The starting design is an antibody Fv directed at YjqA, an uncharacterized protein from Bacillus subtilis.

Target sequence: MGFIDGLLGNASTLSTAAVQEELAHILLEGEKVEAAFKLVRDLIVFTDKRLILVDKQGITGKKTEFQSIPYKSISRFSVETAGRFDLDSELKIWISGAELPAVSKQFKKDESIYDIQKVLAAVCM

Starting design: VH: QVQLVQSGAEVKKPGASVKVSCKAFGYEFILHDVHWVRQAPGQGLEWVGWIDPHSGDTNYAQKFQGRVTMTRDTSISTAYMELSRLRSDDTAVYYCARQRETLDALDIWGQGTMVTVSS VL: DIQMTQSPSSVSASVGDRVTIACRASESIEKYLNWYQQRPGKAPQLLIYAASTLHSGVPSRFSGSGSGTDFTLTINSLQPEDFATYYCQQSFTLSDTFGGGTKLEIK

Structure prediction before any mutation:
Amino acid sequence: MGFIDGLLGNASTLSTAAVQEELAHILLEGEKVEAAFKLVRDLIVFTDKRLILVDKQGITGKKTEFQSIPYKSISRFSVETAGRFDLDSELKIWISGAELPAVSKQFKKDESIYDIQKVLAAVCM
Amino acid sequence: QVQLVQSGAEVKKPGASVKVSCKAFGYEFILHDVHWVRQAPGQGLEWVGWIDPHSGDTNYAQKFQGRVTMTRDTSISTAYMELSRLRSDDTAVYYCARQRETLDALDIWGQGTMVTVSS
Amino acid sequence: DIQMTQSPSSVSASVGDRVTIACRASESIEKYLNWYQQRPGKAPQLLIYAASTLHSGVPSRFSGSGSGTDFTLTINSLQPEDFATYYCQQSFTLSDTFGGGTKLEIK
């Protein structure tokens, strides 16, 4: 399903082909990467089936964590300027029934935060 | 073709600095950390550090703290390692290598740059 | 931080032999252990990652095993092109560490 590509054009900060190859061990047969974004050191990846967060430090700081979030479990999301004078943005994503965000990620100014927000809007509606 | 191409050999005097470049071809440069590894003549591999080409974050081996600086220029897909206050025991081949993120391993290596430090 | 110890430092063997190389970590690195081959005058090449997974294009005569602190690289039916030095490397922490290397000489 290429509806994310049609919606965003070439908004990904990363080549989807490169990310497809890199995540081959994680992706299901036939699963397609549709958009991918490099955060500070982490990746946020949208496939035709799910959101995948690649956290290079993991929870313990010793390994890479792959967190999969089905699009249907996303209940709300927000974008805010977290900034002091750096004007960094912050993305938060909640899953159904949770009071605290399941995802809280900071972005540098002028990185793909608004493109990511548009993709989230598209896949959640 | 995926490859890393390094700058040419350098001859330096003790106390000088050297800056080695590593240009990436055929892959998404900002997706992968770049490591630097050196090998003195007849010796084993010694890890120097890594740089994340997207964020610019670095991590250096303790032995090199204060003497090494790793940088990059994403517009030309090139990583750099600068080593200062050179000593004769810094004579080595310096390699850059790409980390495959999901493998946590160095799958593509540059050809190496010989740095010779002699009086 | 994490010390990687390889043994032996060198080994001589004949074509067709089975060779085993050991690598020990000073503390558990789970399965975050990689093996590299370096032929004379060449850059290292990845052979095995995650302790036991062969990198693409690596012949099946190479195998790796182990977890925690003790790891081995095995070459079944040694070939002339396997003359090289072999290095283990931990990738468990952000500060990678290499073993001292094992030089494999063909008789």

All structures and binding outcomes here are computational estimates, and none has been measured. Residues are numbered sequentially along each chain.

Heavy-chain Ile30 and Leu31 rest against target Leu14. Heavy-chain Asp33 and Asp52 both form salt bridges with target Arg41, while heavy-chain Arg100, Glu101 and Thr102 gather around target Glu22. Light-chain Glu30 and Tyr32 meet target Lys63. Each trial alters the template, meaning the best design so far.

## Trial 1

Q: What does heavy-chain p.Thr102His do?

A: It is predicted to weaken binding greatly, so the template stays. This CDR-H3 threonine hydrogen-bonds to target Glu22 and lies against target Phe66. The variant cannot be placed reliably, but a histidine ring may be too bulky for the site.

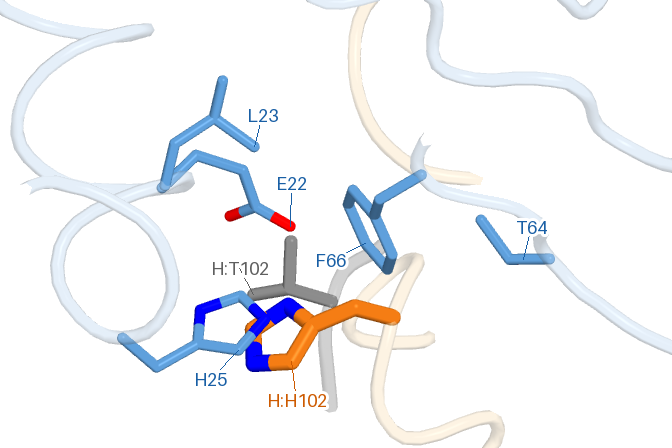
Heavy-chain p.Thr102His near target Glu22 and Phe66, with the old side chain gray, the new one orange and target residues blue. In every panel, a dashed line is a polar contact in that particular model; the description keeps to bonds found in a majority of the models.

## Trial 2

Q: How does heavy-chain p.Asp33Gln + p.Arg100His + light-chain p.Phe92Thr fare?

A: Predicted binding is far weaker, and the set is dropped. Heavy-chain Asp33 pairs with target Arg41 and Lys56, heavy-chain Arg100 pairs with target Glu22, and light-chain Phe92 only grazes target Lys62. Removing two complementary charges is a plausible cause, though there is no dependable model of the new complex.

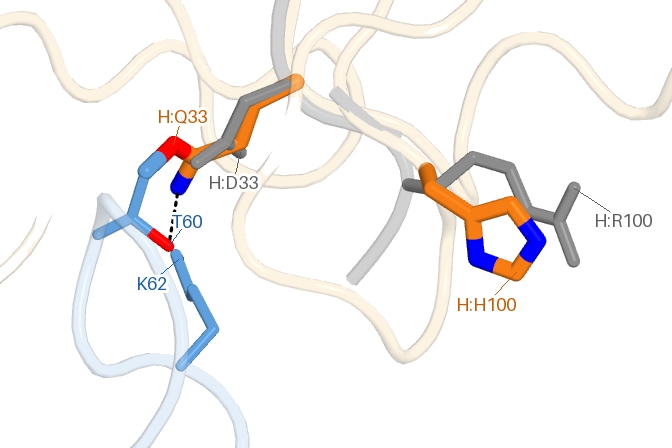
Heavy-chain p.Asp33Gln + p.Arg100His near target Thr60 and Lys62, with the old binder laid onto the new pose.

## Trial 3

Q: What follows from heavy-chain p.His54Phe + p.Arg100Phe + light-chain p.Thr93Ser?

A: The set is expected to reduce affinity sharply and is discarded. Phenylalanine can reproduce neither the hydrogen bonds from heavy-chain His54 to the backbone of target Leu39 and Val40 nor the salt bridge of heavy-chain Arg100. Light-chain Thr93 has no stable contact to lose. The polar losses may matter, but the new placement is uncertain.

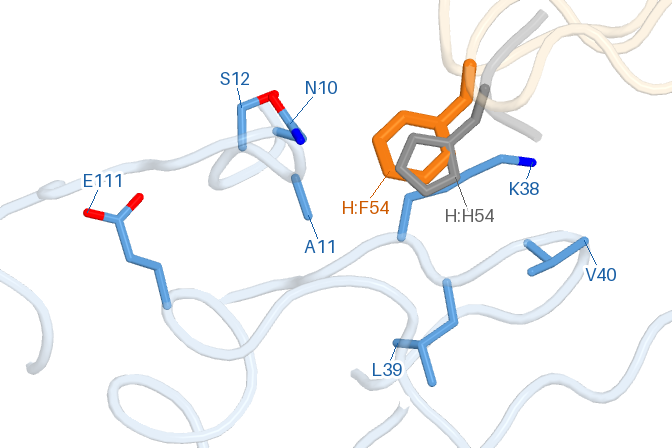
Heavy-chain p.His54Phe near target Lys38, Leu39 and Val40.

## Trial 4

Q: What does heavy-chain p.Glu101Ala + p.Leu103Arg + light-chain p.Leu94Asp do?

A: It is predicted to strengthen binding and becomes the template. Heavy-chain Ala101 gives up a salt bridge to target Lys56, but nestles against target Glu22 and hydrogen-bonds to both through its backbone. Heavy-chain Arg103 lies against target His25, which leucine only brushed. Light-chain Asp94 stays peripheral, and heavy-chain Thr102 loses some hydrogen bonding to target Glu22. Removing an acid beside that glutamate may help, although no substitution is isolated.

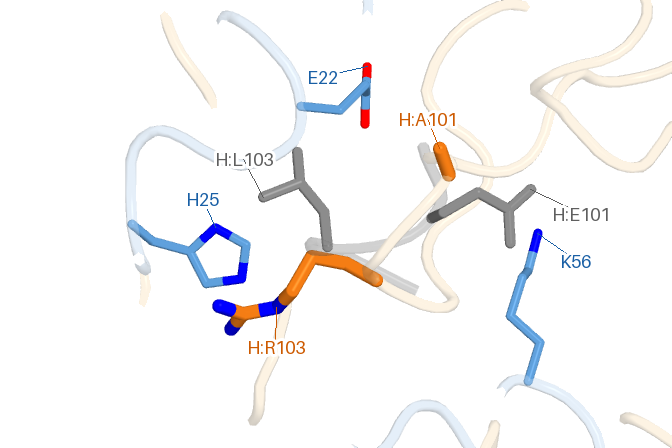
Heavy-chain p.Glu101Ala + p.Leu103Arg near target Glu22, His25 and Lys56.

## Trial 5

Q: What is the effect of heavy-chain p.Asp57Glu + light-chain p.Asp96Tyr?

A: Predicted binding is weaker, so neither is kept. In CDR-H2, the longer glutamate reaches target Arg41 and Ile59, while light-chain position 96 makes no lasting contact before or after. Heavy-chain His54 trades one hydrogen bond to the target backbone for another. These contacts do not explain the decline.

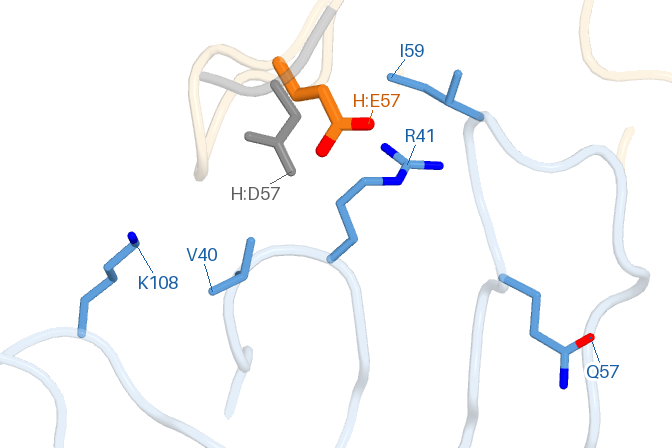
Heavy-chain p.Asp57Glu near target Val40, Arg41 and Ile59.

## Trial 6

Q: How does light-chain p.Phe92Tyr fare?

A: Predicted binding is about the same, and the template stands. Either ring at this CDR-L3 position only skims target Gly61 and Lys62, and the added hydroxyl finds no evident partner.

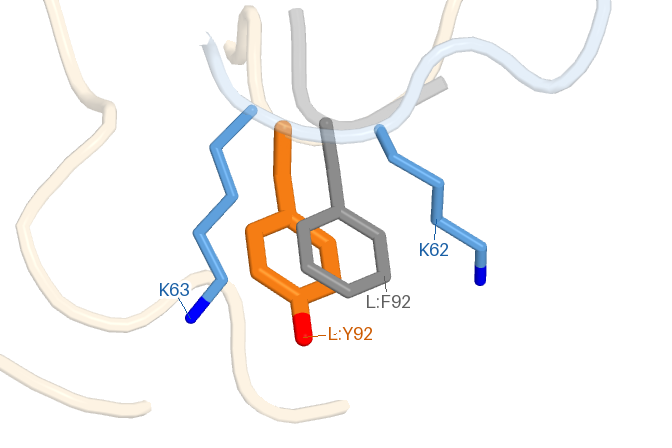
Light-chain p.Phe92Tyr near target Lys62 and Lys63.

## Trial 7

Q: What about heavy-chain p.Gln99Glu + light-chain p.Phe92Tyr?

A: Expected affinity hardly moves, and the pair is not adopted. Heavy-chain Glu99 gains a salt bridge to target Lys63, while light-chain Tyr92 meets target Lys62 and hydrogen-bonds to target Lys63, backbone to backbone. However, heavy-chain residues 100 to 102 lose polar contacts with target Glu22 and Lys56, which may cancel the gains.

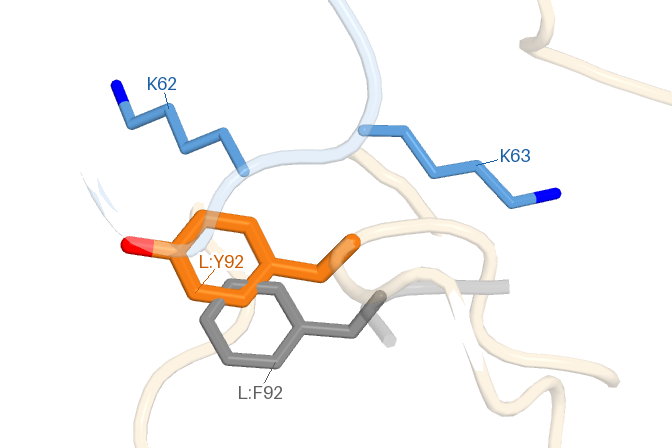
Light-chain p.Phe92Tyr beside target Lys62 and Lys63.

## Trial 8

Q: What does heavy-chain p.Asp57Glu do alone?

A: It leaves predicted binding essentially unchanged and is not kept. Glutamate contacts target Arg41 more fully than aspartate, without apparent benefit. This suggests that the decline in trial 5 involves light-chain p.Asp96Tyr, alone or in combination.

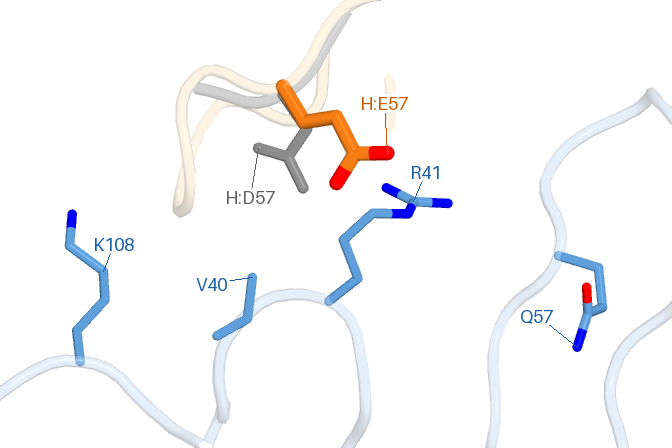
Heavy-chain p.Asp57Glu near target Val40 and Arg41.

## Trial 9

Q: What follows from heavy-chain p.Asp104Asn + light-chain p.Asp94Leu?

A: Predicted binding is similar, so the template remains. Both aspartates have only marginal contacts. The asparagine hydrogen-bonds to the backbone of target Lys62, and the leucine rests on target Gly61 and Lys62. Heavy-chain Arg100 loses its salt bridge, possibly offsetting these additions.

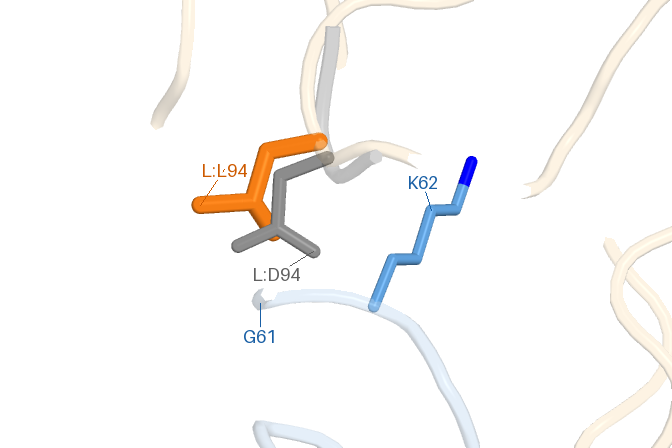
Light-chain p.Asp94Leu near target Gly61 and Lys62.

## Trial 10

Q: How does heavy-chain p.Ala101Ser fare?

A: It is expected to reduce affinity, so alanine stays. Serine retains alanine's contacts and adds a hydrogen bond to target Lys56, so contacts alone do not account for the loss. Stripping water from the hydroxyl may cost more than the new bond repays.

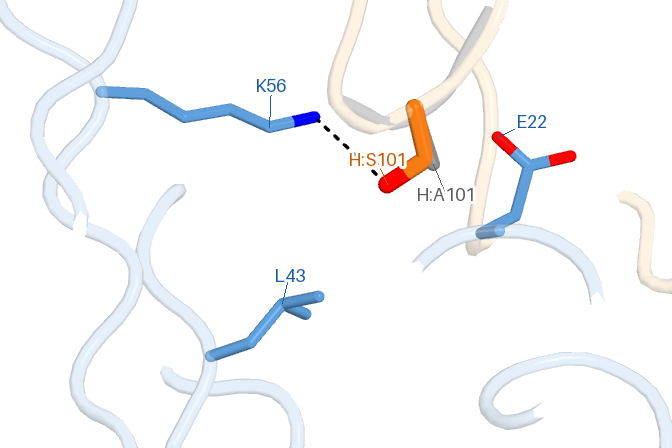
Heavy-chain p.Ala101Ser near target Glu22, Leu43 and Lys56.

## Trial 11

Q: What is the effect of heavy-chain p.Asp57Leu?

A: Predicted binding is slightly stronger, and this becomes the template. Leucine lies against target Arg41, which aspartate scarcely reached. Since glutamate also reaches it without benefit, a nonpolar side chain may better suit the arginine's hydrocarbon stem and neighboring target Val40.

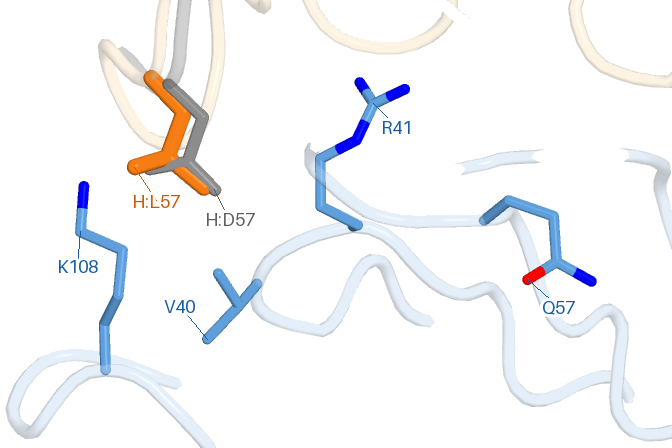
Heavy-chain p.Asp57Leu near target Val40 and Arg41.

## Trial 12

Q: What does heavy-chain p.Arg103Thr + light-chain p.Tyr32Ser + p.Phe92Asp do?

A: Expected affinity is about level, and the template is retained. Heavy-chain position 103 lets go of target His25, light-chain position 32 lets go of target Lys63, and light-chain position 92 stays marginal. New packing by heavy-chain Thr102 against target Glu22 and His25 may compensate.

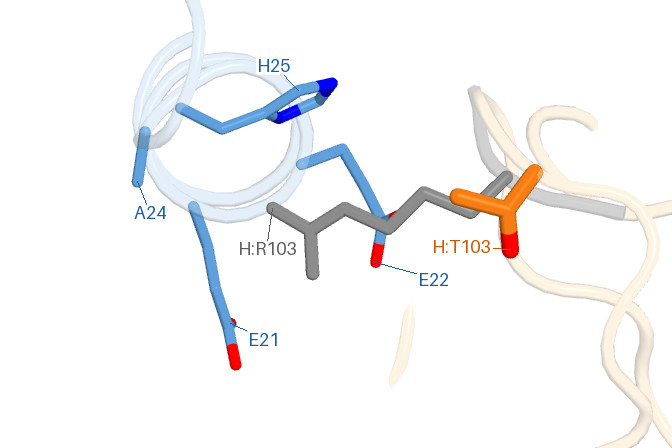
Heavy-chain p.Arg103Thr near target Glu22 and His25.

## Trial 13

Q: What about light-chain p.Asp94Arg?

A: Predicted binding changes little, and aspartate stays. Contact moves from target Ile59 and Thr60 to target Gly61. Tolerance of a reversed charge suggests that charge matters little at this CDR-L3 position.

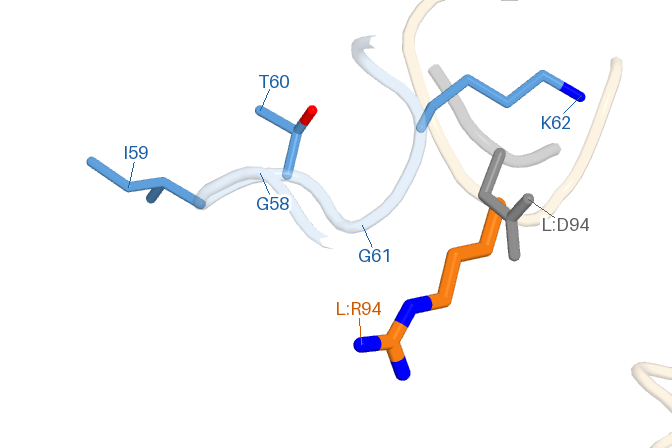
Light-chain p.Asp94Arg near target Ile59, Thr60 and Gly61.

## Trial 14

Q: How does light-chain p.Ser91Ala + p.Asp96Tyr fare?

A: The pair is predicted to be roughly neutral and is not carried forward. Before and after, light-chain position 91 just brushes target Lys62, and light-chain position 96 has no consistent partner. The tyrosine from trial 5 is therefore tolerated in this setting.

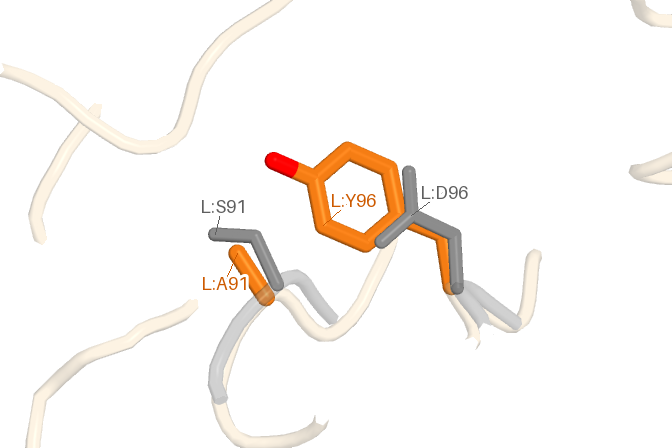
Light-chain p.Ser91Ala + p.Asp96Tyr, with no target residue close enough to be drawn.

## Trial 15

Q: What follows from heavy-chain p.Arg100Asn + p.Arg103Leu?

A: Predicted binding is far weaker, so both arginines stay. The salt bridge to target Glu22 and the contacts with target His25 disappear, and heavy-chain Ala101 also loses its hold on target Glu22. Because trial 12 tolerates replacing heavy-chain Arg103, suspicion falls on heavy-chain position 100 or on the combined loss.

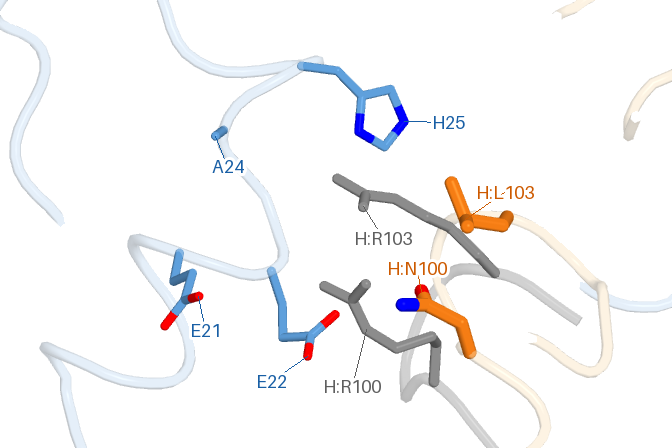
Heavy-chain p.Arg100Asn + p.Arg103Leu near target Glu22 and His25.

## Trial 16

Q: What is the effect of heavy-chain p.Asp33Trp + p.Arg103Asn?

A: The pair is predicted to weaken binding greatly and is dropped. It removes the acid paired with target Arg41 and the arginine bonded to target His25. No trustworthy placement emerges, but a bulky, uncharged tryptophan probably suits the basic patch facing CDR-H1 poorly.

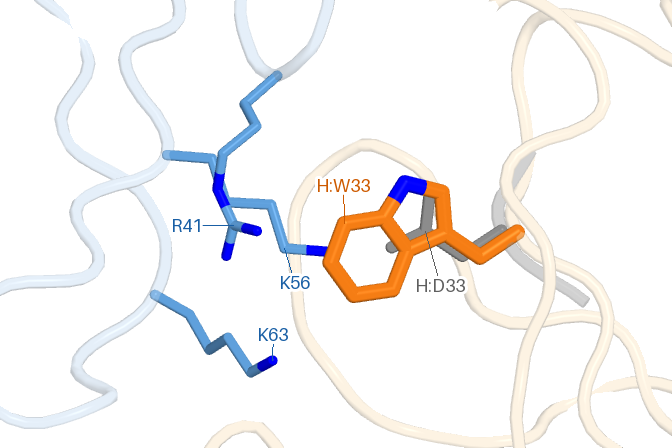
Heavy-chain p.Asp33Trp near target Arg41, Lys56 and Lys63.

## Trial 17

Q: What does heavy-chain p.Gln99Glu + light-chain p.Phe92Tyr do on the current template?

A: The pair is expected to enhance affinity slightly and joins the template. Unlike glutamine, heavy-chain Glu99 forms a salt bridge with target Lys63. Light-chain Tyr92 turns a glancing contact into packing against target Lys62 and a backbone hydrogen bond with target Lys63. The CDR-H3 bonds lost in trial 7 survive here, which may explain the difference, although heavy-chain Arg103 loses a hydrogen bond and light-chain Glu30 its bridge to target Lys63.

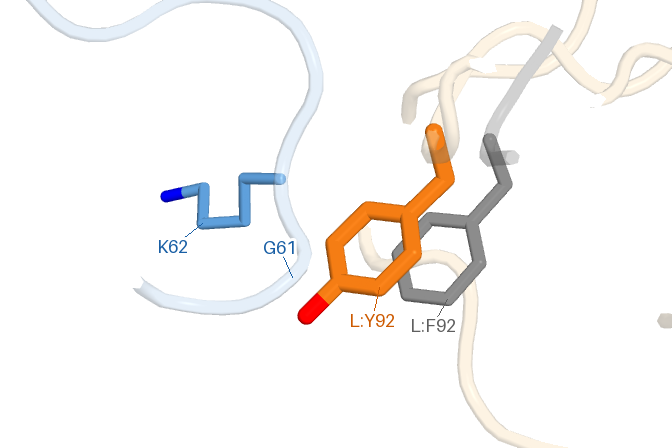
Light-chain p.Phe92Tyr near target Gly61 and Lys62.

## Trial 18

Q: How does heavy-chain p.His54Phe + p.Ala101Ile fare?

A: Predicted binding is weaker, and the template holds. Phenylalanine touches target Lys38, Val40 and Lys108 but lacks histidine's hydrogen bonds to the target backbone. Isoleucine loses the backbone bond to target Lys56. The binder shifts and CDR-H1 loses contacts with target Leu14 and Ser15, perhaps to accommodate the larger side chains.

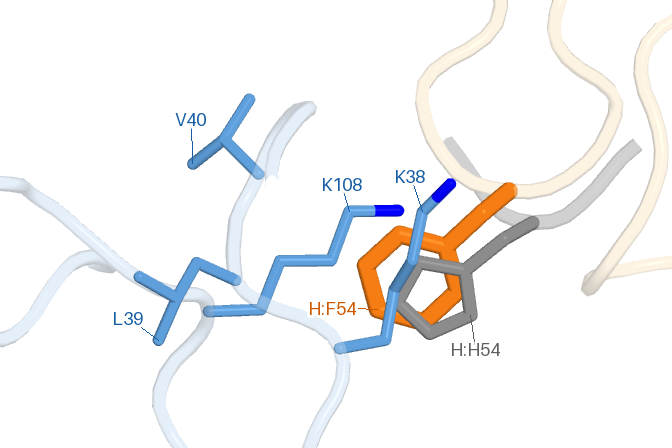
Heavy-chain p.His54Phe near target Lys38, Val40 and Lys108.

## The resulting design

The best design comes from trial 17 and carries heavy-chain p.Asp57Leu + p.Gln99Glu + p.Glu101Ala + p.Leu103Arg + light-chain p.Phe92Tyr + p.Leu94Asp. Its predicted binding is far stronger than the starting design's, and its interface is modelled with moderate confidence.

Final sequence: VH: QVQLVQSGAEVKKPGASVKVSCKAFGYEFILHDVHWVRQAPGQGLEWVGWIDPHSGLTNYAQKFQGRVTMTRDTSISTAYMELSRLRSDDTAVYYCARERATRDALDIWGQGTMVTVSS VL: DIQMTQSPSSVSASVGDRVTIACRASESIEKYLNWYQQRPGKAPQLLIYAASTLHSGVPSRFSGSGSGTDFTLTINSLQPEDFATYYCQQSYTDSDTFGGGTKLEIK

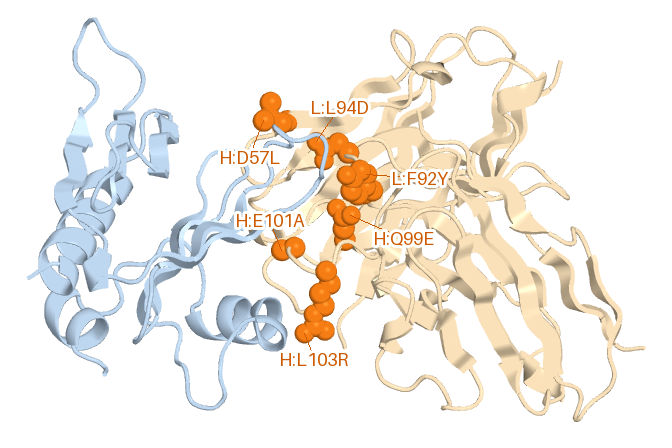
The whole final complex, with the target pale blue, the binder pale orange and side chains that differ from the start as orange spheres.

## What this target wants

Around target Lys38 and Arg41, the predictions favor acids at heavy-chain positions 33 and 52, a hydrogen-bonding histidine at 54 and, modestly, leucine at 57. Heavy-chain Ile30 and Leu31 cover target Leu14, though they, like heavy-chain Asp52, are never varied.

Around target Glu22, they favor heavy-chain Arg100, a small nonpolar Ala101 and a compact Thr102, which fits against target Leu23, Val54 and Phe66. At target Lys62 and Lys63, heavy-chain Glu99 with light-chain Tyr92 offers a small predicted gain that depends on the template. Light-chain position 94 accepts varied side chains.

The predictions argue against histidine at heavy-chain position 102 and serine at 101. Every combination replacing heavy-chain Asp33, His54 or Arg100 also weakens predicted binding, although none of these residues is changed alone.